Mutating a nanobody against an excinuclease ABC C subunit domain protein

The target is a bacterial excinuclease ABC C subunit domain protein: MTKKGYVYILSNPRKTVLYTGVTGNLGKQVFAHKNKIAEGFTRSYDCNDLVYYEIKDSLEKAQVREKEIQSECRLGKEALIKRFNPEWKDLSDELLAIKKR

The starting binder is a nanobody, numbered sequentially rather than by an antibody scheme: QVQLVESGGGLVQAGGSLRLSCAASGRTSEVFMYGWYRQAPGKQRELVAAITTLGRPQYGDFVKGRFTISRGNAKNTVYLQMNSLSVEDTAVYYCAAGRYFDPDDDDDDDDANAYWGQGTQVTVSS

Computed backbone of the complex, before any changes:
């Protein structure tokens, strides 16, 4: 199986703080943030809403993309989110097995 | 198990269009995302497009607005509309499906494609 990389953006509920991250397993990482298992910035600022993600063919490509996004100003990050998720919905439910059957 | 069967490939002139279809069967309720990948001879398999079960699409950079991924009304069919084809789009196109993350499952590496179709050949002639 080909391993993928993901680059993603989390937001707090008020949409005032953005966090950019990278992972090899987006569902697992989003689950960790939602359940406050992930330490650091996102826990401190309540950044747990998944508002954007990109699929990359490898973790290395996702890491490169993460640095590009982190270098953007706030408006640049908002443009990415607006094009992908204009309503700024929390996308975590699309990735988690909350209810099966 | 989920089975994926592609159709719609074939020979097309440059500048032309094709529509690929992927029919999914089996335990499709465990799928969160469908994708189209392609592999040309001597190249690595690359993402063409992906769509979640809620309908959010993503595209590989090379697509540049030429292709559209969509899901059928029954939700078990995935389409790839390919317009403005060039000879560089010649490849085998594969349908793939990924499963929802299950915290009770010890798969620590990949929530990505667990299932693959056999592929359908697309050949673009000049």

Every structure and outcome here is a computed prediction, not a laboratory measurement.

How would R56->S in the binder's CDR2 change its predicted engagement with the target?

Result: It weakens predicted engagement greatly, so the starting design stays. R56 lies against target F84, L91 and E94 and forms a salt bridge with E94. Serine has neither the reach nor the charge, a likely reason why the mutant cannot be placed reliably on the target.

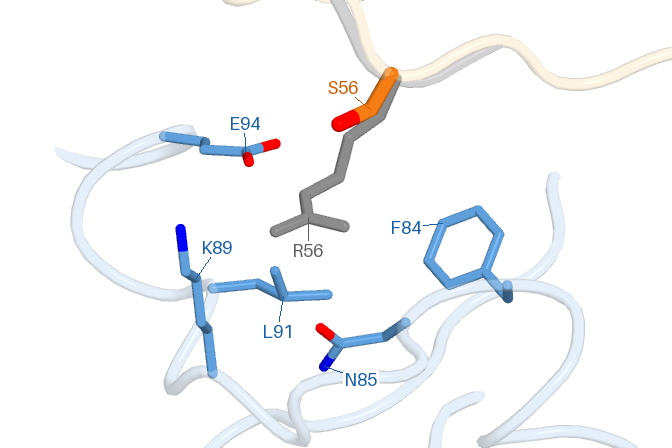
R56->S laid onto the earlier pose, with the old side chain gray, the new one orange, and target residues including F84, L91 and E94 blue. These views use one predicted model apiece and draw its polar contacts as dashes; only those that persist from model to model count as bonds in the text.

Does Y100->R in CDR3 leave predicted binding unchanged?

Result: No, predicted binding rises sharply, making this the best design so far. Tyrosine touched target L95 and A97. Arginine keeps both, adds L96, and hydrogen-bonds to the backbone of target D93 and E94. Nearby, binder D102 reaches target A97 and binder D104 pairs with target K99, although CDR2 loses some packing. The gain may reflect the fit of the whole loop as well as arginine's own bonds.

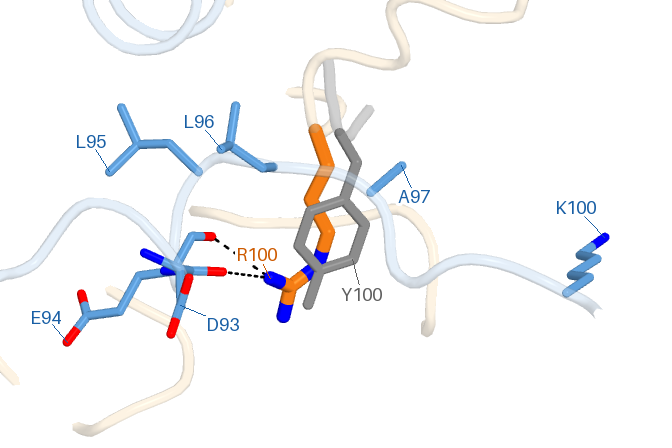
Y100->R beside target D93, E94, L95, L96 and A97.

Consider F101->Y + D110->Y, both in CDR3. Does the pair raise, lower or preserve predicted binding?

Result: It roughly preserves predicted binding and is not kept. Like phenylalanine, Y101 rests on target G27, K28, F31 and L96, while its backbone bonds to that of target L95 and A97. Binder Y110 touches target N25 as aspartate did. With the same contacts, the new side chains apparently add little.

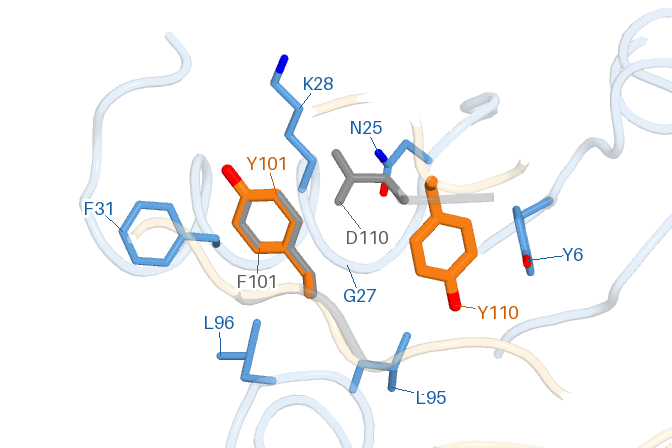
F101->Y + D110->Y with target N25, G27, K28, F31 and L96.

Suppose the binder carries L54->A + A114->T. Is that a predicted upgrade?

Result: Yes, a predicted upgrade, and both mutations are carried forward. In CDR2, L54 leaned on target E94, which alanine only grazes. In CDR3, A114 had no lasting contact, whereas threonine hydrogen-bonds to target K4, although binder Y37 stops packing against that lysine. The new bond could explain the gain, but neither mutation is tested alone.

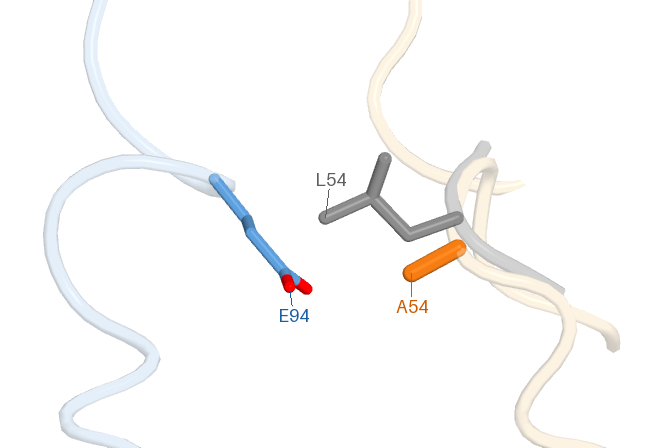
L54->A next to target E94.

How would D102->E in CDR3 change modelled engagement?

Result: It leaves modelled engagement about the same, and D102 stays. The longer acid still touches target A97 but loses the salt bridge to target K99. Binder R56 and D108 gain hydrogen bonds to target N85 and N25, respectively. Either these compensate or the bridge matters little.

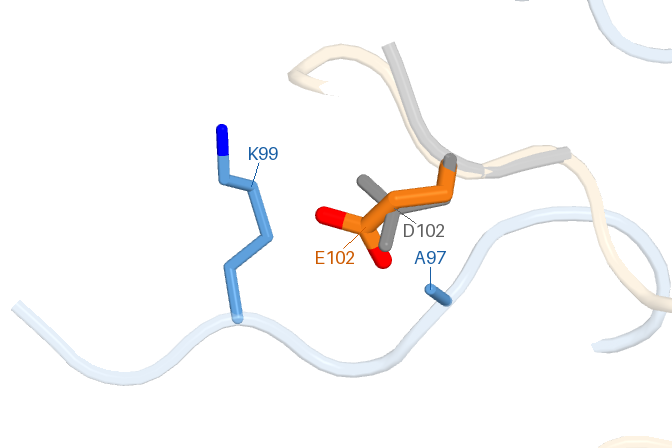
D102->E near target A97 and K99.

Does T52->I in CDR2 leave predicted binding unchanged?

Result: No, predicted binding goes down, so T52 remains. Threonine only brushes target Y53 and E94. Isoleucine settles against Y53, but binder M33 loses its own contact with that ring. The bulkier side chain may be crowding a neighbor instead of filling empty space.

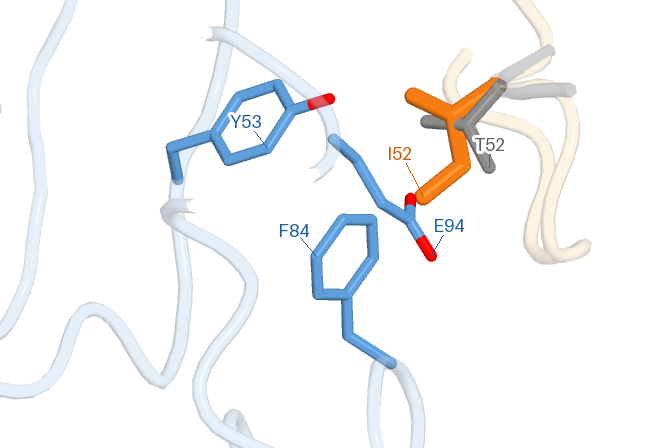
T52->I with target Y53, F84 and E94.

Consider R56->M. Does it raise, lower or preserve expected binding?

Result: It lowers expected binding and is dropped. Methionine is long and nonpolar enough to keep the packing against target F84 and L91, but it cannot form the salt bridge with target E94. The loss is milder than with serine, suggesting that both packing and charge contribute.

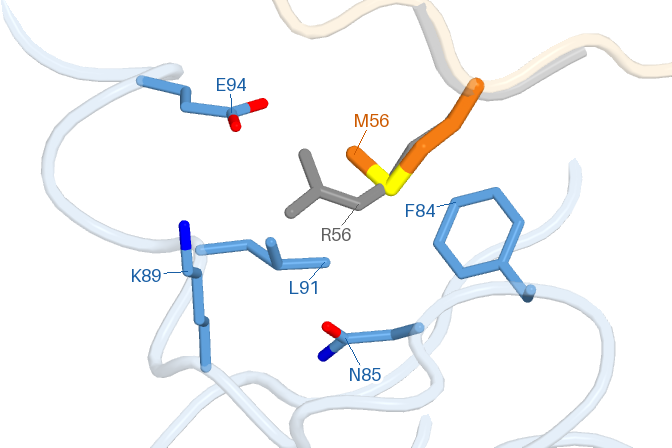
R56->M among target F84, L91 and E94.

Suppose D102->L is swapped in. Would that be an upgrade for predicted binding?

Result: No, the prediction is more of a wash, and D102 is retained. Leucine keeps the contact with target A97 and gives up the bridge to target K99. Binder R56 gains a bond to target N85, while binder F101 slips off target F31. A negative charge seems dispensable at position 102.

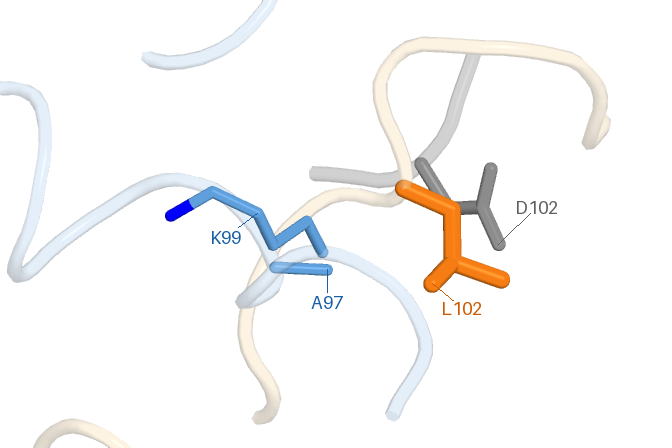
D102->L beside target A97 and K99.

How would Q58->R + F101->W change predicted engagement?

Result: It weakens predicted engagement severely, and neither mutation is kept. Binder Q58, in CDR2, hydrogen-bonded to the backbone of target Y53 and I55, while binder F101 fitted against the target helix at G27, K28 and F31. Either larger replacement might overfill its site, but the mutant has no dependable pose and the two effects cannot be separated.

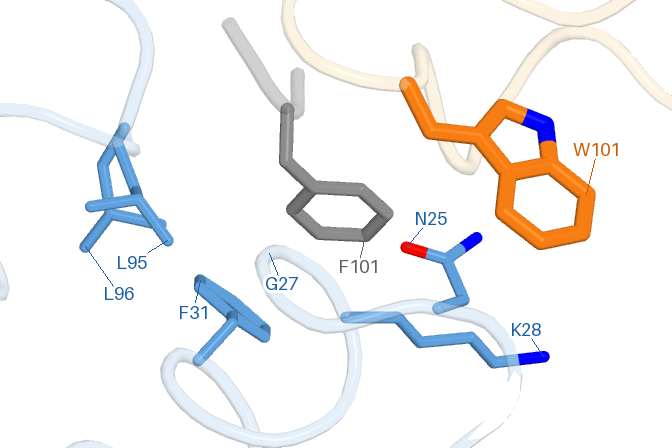
F101->W laid onto the earlier pose, with target G27, K28, F31 and L96.

Does P103->G in CDR3 leave computed binding unchanged?

Result: Yes, computed binding is essentially unchanged, and P103 stays. Glycine loses proline's contact with target F31, and binder D104 loses its bridge to target K99. Meanwhile, binder D106 and D107 gain backbone hydrogen bonds with target K28 and N25, respectively. A more flexible loop may simply trade contacts.

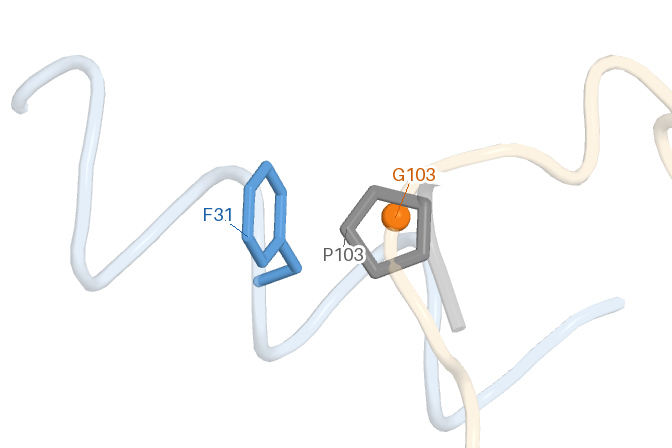
P103->G next to target F31.

Consider R100->P + D102->L. Does this raise, lower or preserve predicted binding?

Result: It lowers predicted binding steeply and is discarded. Proline still meets target L96 and A97 but loses L95 and the hydrogen bond to the E94 backbone. The bridges to target K99 also disappear. Since D102->L alone made little difference, proline is the likely cause, perhaps because its rigid ring distorts the backbone beside binder F101.

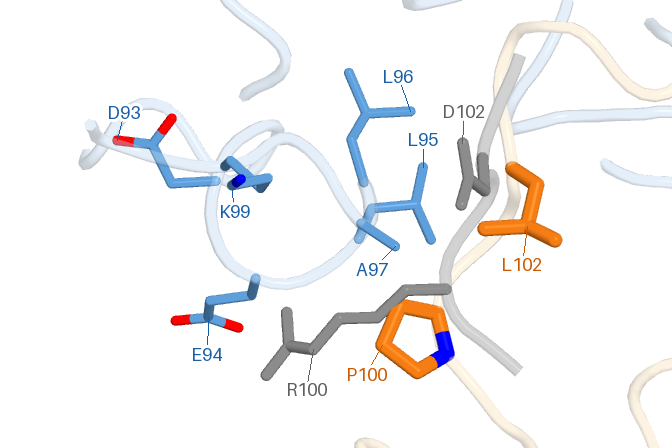
R100->P + D102->L with target E94, L95, L96, A97 and K99.

Suppose the binder takes P103->F. Is that a predicted upgrade?

Result: No, predicted binding is about level, so proline remains. Phenylalanine lies against target F31 just as proline did, and its larger ring finds no further partner. Together with the glycine mutant, this suggests a tolerant position.

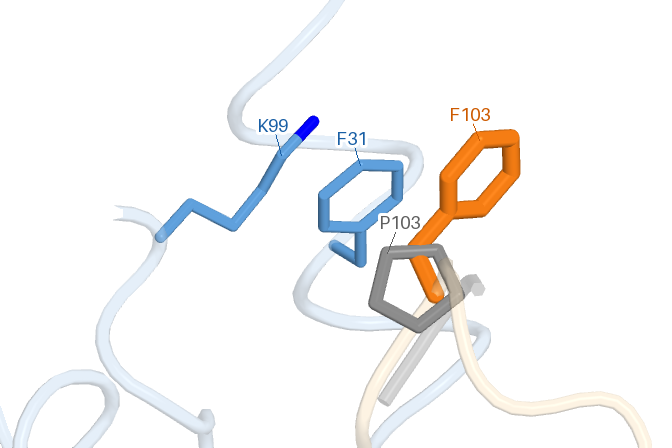
P103->F near target F31 and K99.

How would R100->Y + D104->A change modelled engagement?

Result: It leaves modelled engagement much the same, and the pair is not adopted. Tyrosine loses the backbone hydrogen bond to target E94 but spreads across target E94, L95, L96, A97 and K100. Alanine removes the bridge to target K99. The contacts do not clearly explain why reversing the earlier Y100->R gain costs so little, but arginine appears replaceable alongside binder A54, A104 and T114.

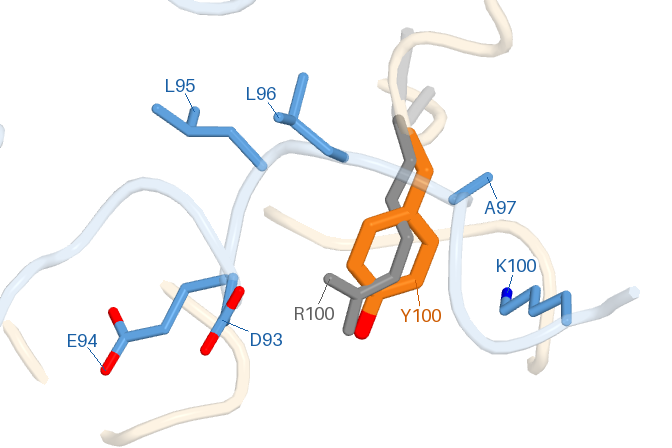
R100->Y with target E94, L95, L96, A97 and K100.

Does F32->Y in CDR1 leave predicted binding unchanged?

Result: No, predicted binding goes up, and this mutant becomes the best design so far. Both rings rest on target L95, and the added hydroxyl shows no bond to the target, so the local contacts do not explain the gain. It may be indirect. Binder R56 and D108 gain hydrogen bonds to target N85 and N25, while binder Q58 trades its contacts with target Y53 and F84 for packing against I55.

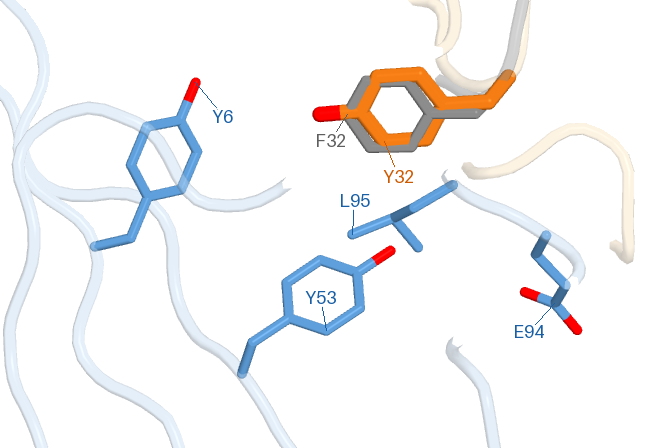
F32->Y among target Y6, Y53, E94 and L95.

Consider R56->Q. Does it raise, lower or preserve expected binding?

Result: It lowers expected binding greatly, so R56 stays. Glutamine holds onto target F84 but loses the L91 packing, the N85 hydrogen bond and the E94 salt bridge. As with serine and methionine, the outcome suggests that this site wants a long nonpolar stem with a positive tip.

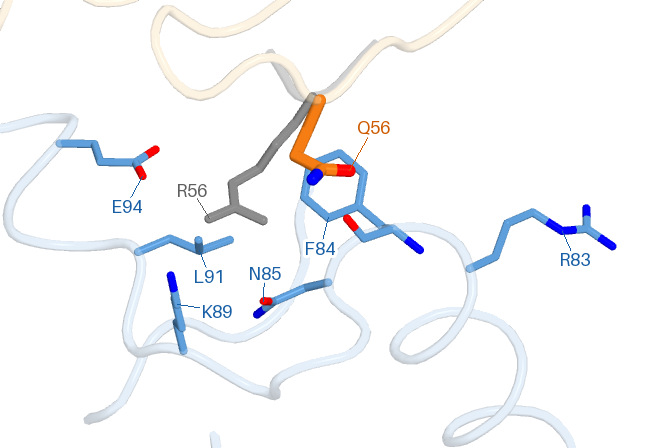
R56->Q with target F84, N85, L91 and E94.

Suppose P57->I is made in CDR2. Would predicted binding improve?

Result: No, the prediction hardly moves, and P57 is kept. Both side chains merely skim target F84, which probably explains the indifference. Neighboring binder Q58 regains its contacts with target Y53 and F84 and stops packing against I55, with no net benefit.

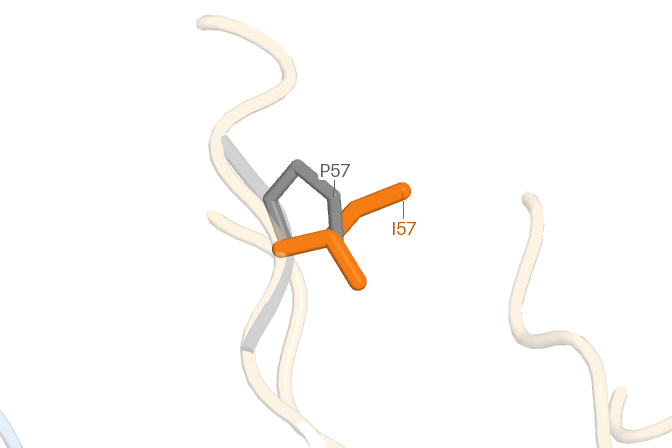
P57->I, with no target residue near enough to draw.

How would T52->M + Q58->M change predicted engagement?

Result: It weakens predicted engagement drastically, and both mutations are dropped. Binder T52 made only glancing contact, while Q58 lay against target E54 and I55 and bonded to the I55 backbone. The mutant yields no trustworthy pose. Crowding at 52 or loss of the amide at 58 would fit the earlier mutants, but neither cause is isolated here.

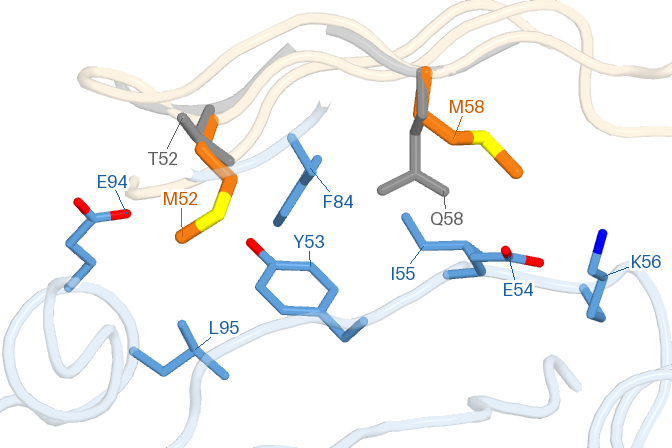
T52->M + Q58->M laid onto the earlier pose, with target Y53, E54, I55 and F84.

Does M33->Q in CDR1 leave computed binding unchanged?

Result: Yes, computed binding is about the same, and M33 remains. Methionine packs against target Y53 and I55, whereas glutamine hydrogen-bonds to Y53. The polar contact seems to make up for the lost nonpolar ones.

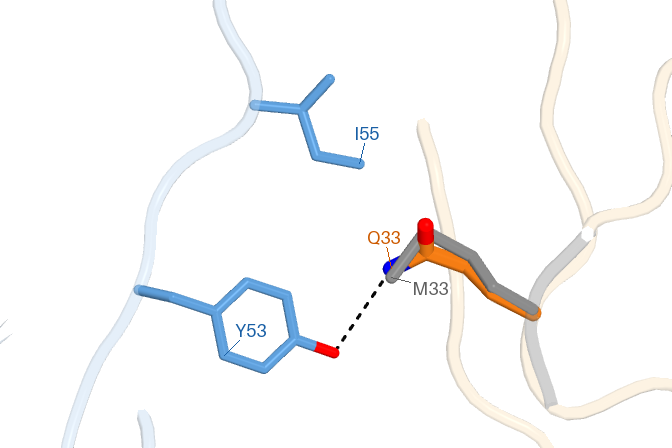
M33->Q beside target Y53 and I55.

Consider Y32->L. Does it raise, lower or preserve predicted binding?

Result: It lowers predicted binding sharply, so Y32 stays. Leucine still touches target L95, while binder D110 loses its packing on target N25 and binder Q58 gains contacts. These shifts do not readily explain so large a drop, though the phenylalanine, tyrosine and leucine variants together suggest that a flat aromatic ring matters here.

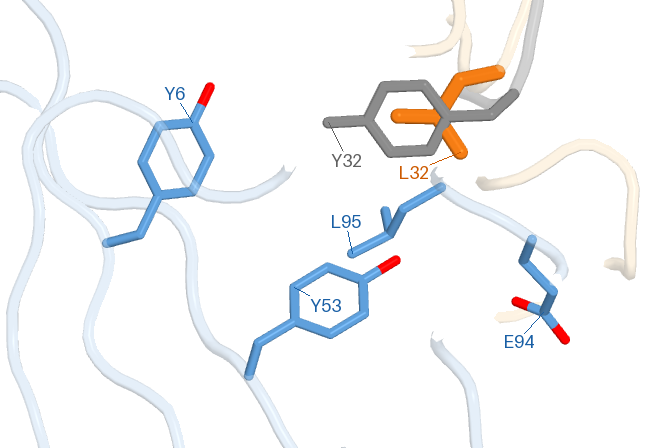
Y32->L with target Y6, Y53, E94 and L95.

The best design overall carries F32->Y + L54->A + Y100->R + A114->T, has a confidently modelled interface, and is predicted to bind far better than the start: QVQLVESGGGLVQAGGSLRLSCAASGRTSEVYMYGWYRQAPGKQRELVAAITTAGRPQYGDFVKGRFTISRGNAKNTVYLQMNSLSVEDTAVYYCAAGRRFDPDDDDDDDDANTYWGQGTQVTVSS

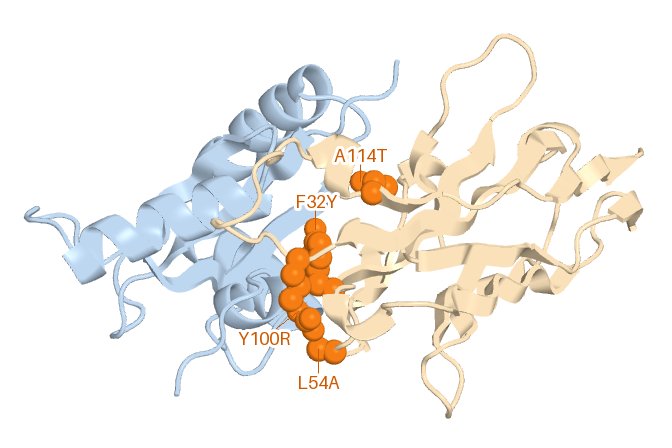
The final complex, with the target pale blue, the binder pale orange, and side chains that differ from the start as orange spheres.

The predictions favor a binder that grips the target's E94 to A97 stretch and the surfaces around it. In CDR2, they favor arginine at 56, spanning target F84 and L91 and pairing with E94. They also support keeping a small threonine at 52 and glutamine at 58 against the target I55 backbone, although 58 is only changed in pairs. In CDR1, position 32 prefers an aromatic ring on target L95, with tyrosine the best of those tried.

In CDR3, the predictions favor a large side chain at 100 lying along target L95 to A97, either arginine or, in some settings, tyrosine. Phenylalanine at 101 suits the target's G27, K28 and F31, and tyrosine appears tolerated there. Binder A54 and T114, the latter bonding to target K4, are favored as a pair. Binder positions 33, 57, 102 and 103 accept the replacements tried. The predictions argue against neutral residues at 56, leucine at 32, extra bulk at 52, proline at 100, and the combinations Q58->R + F101->W and T52->M + Q58->M.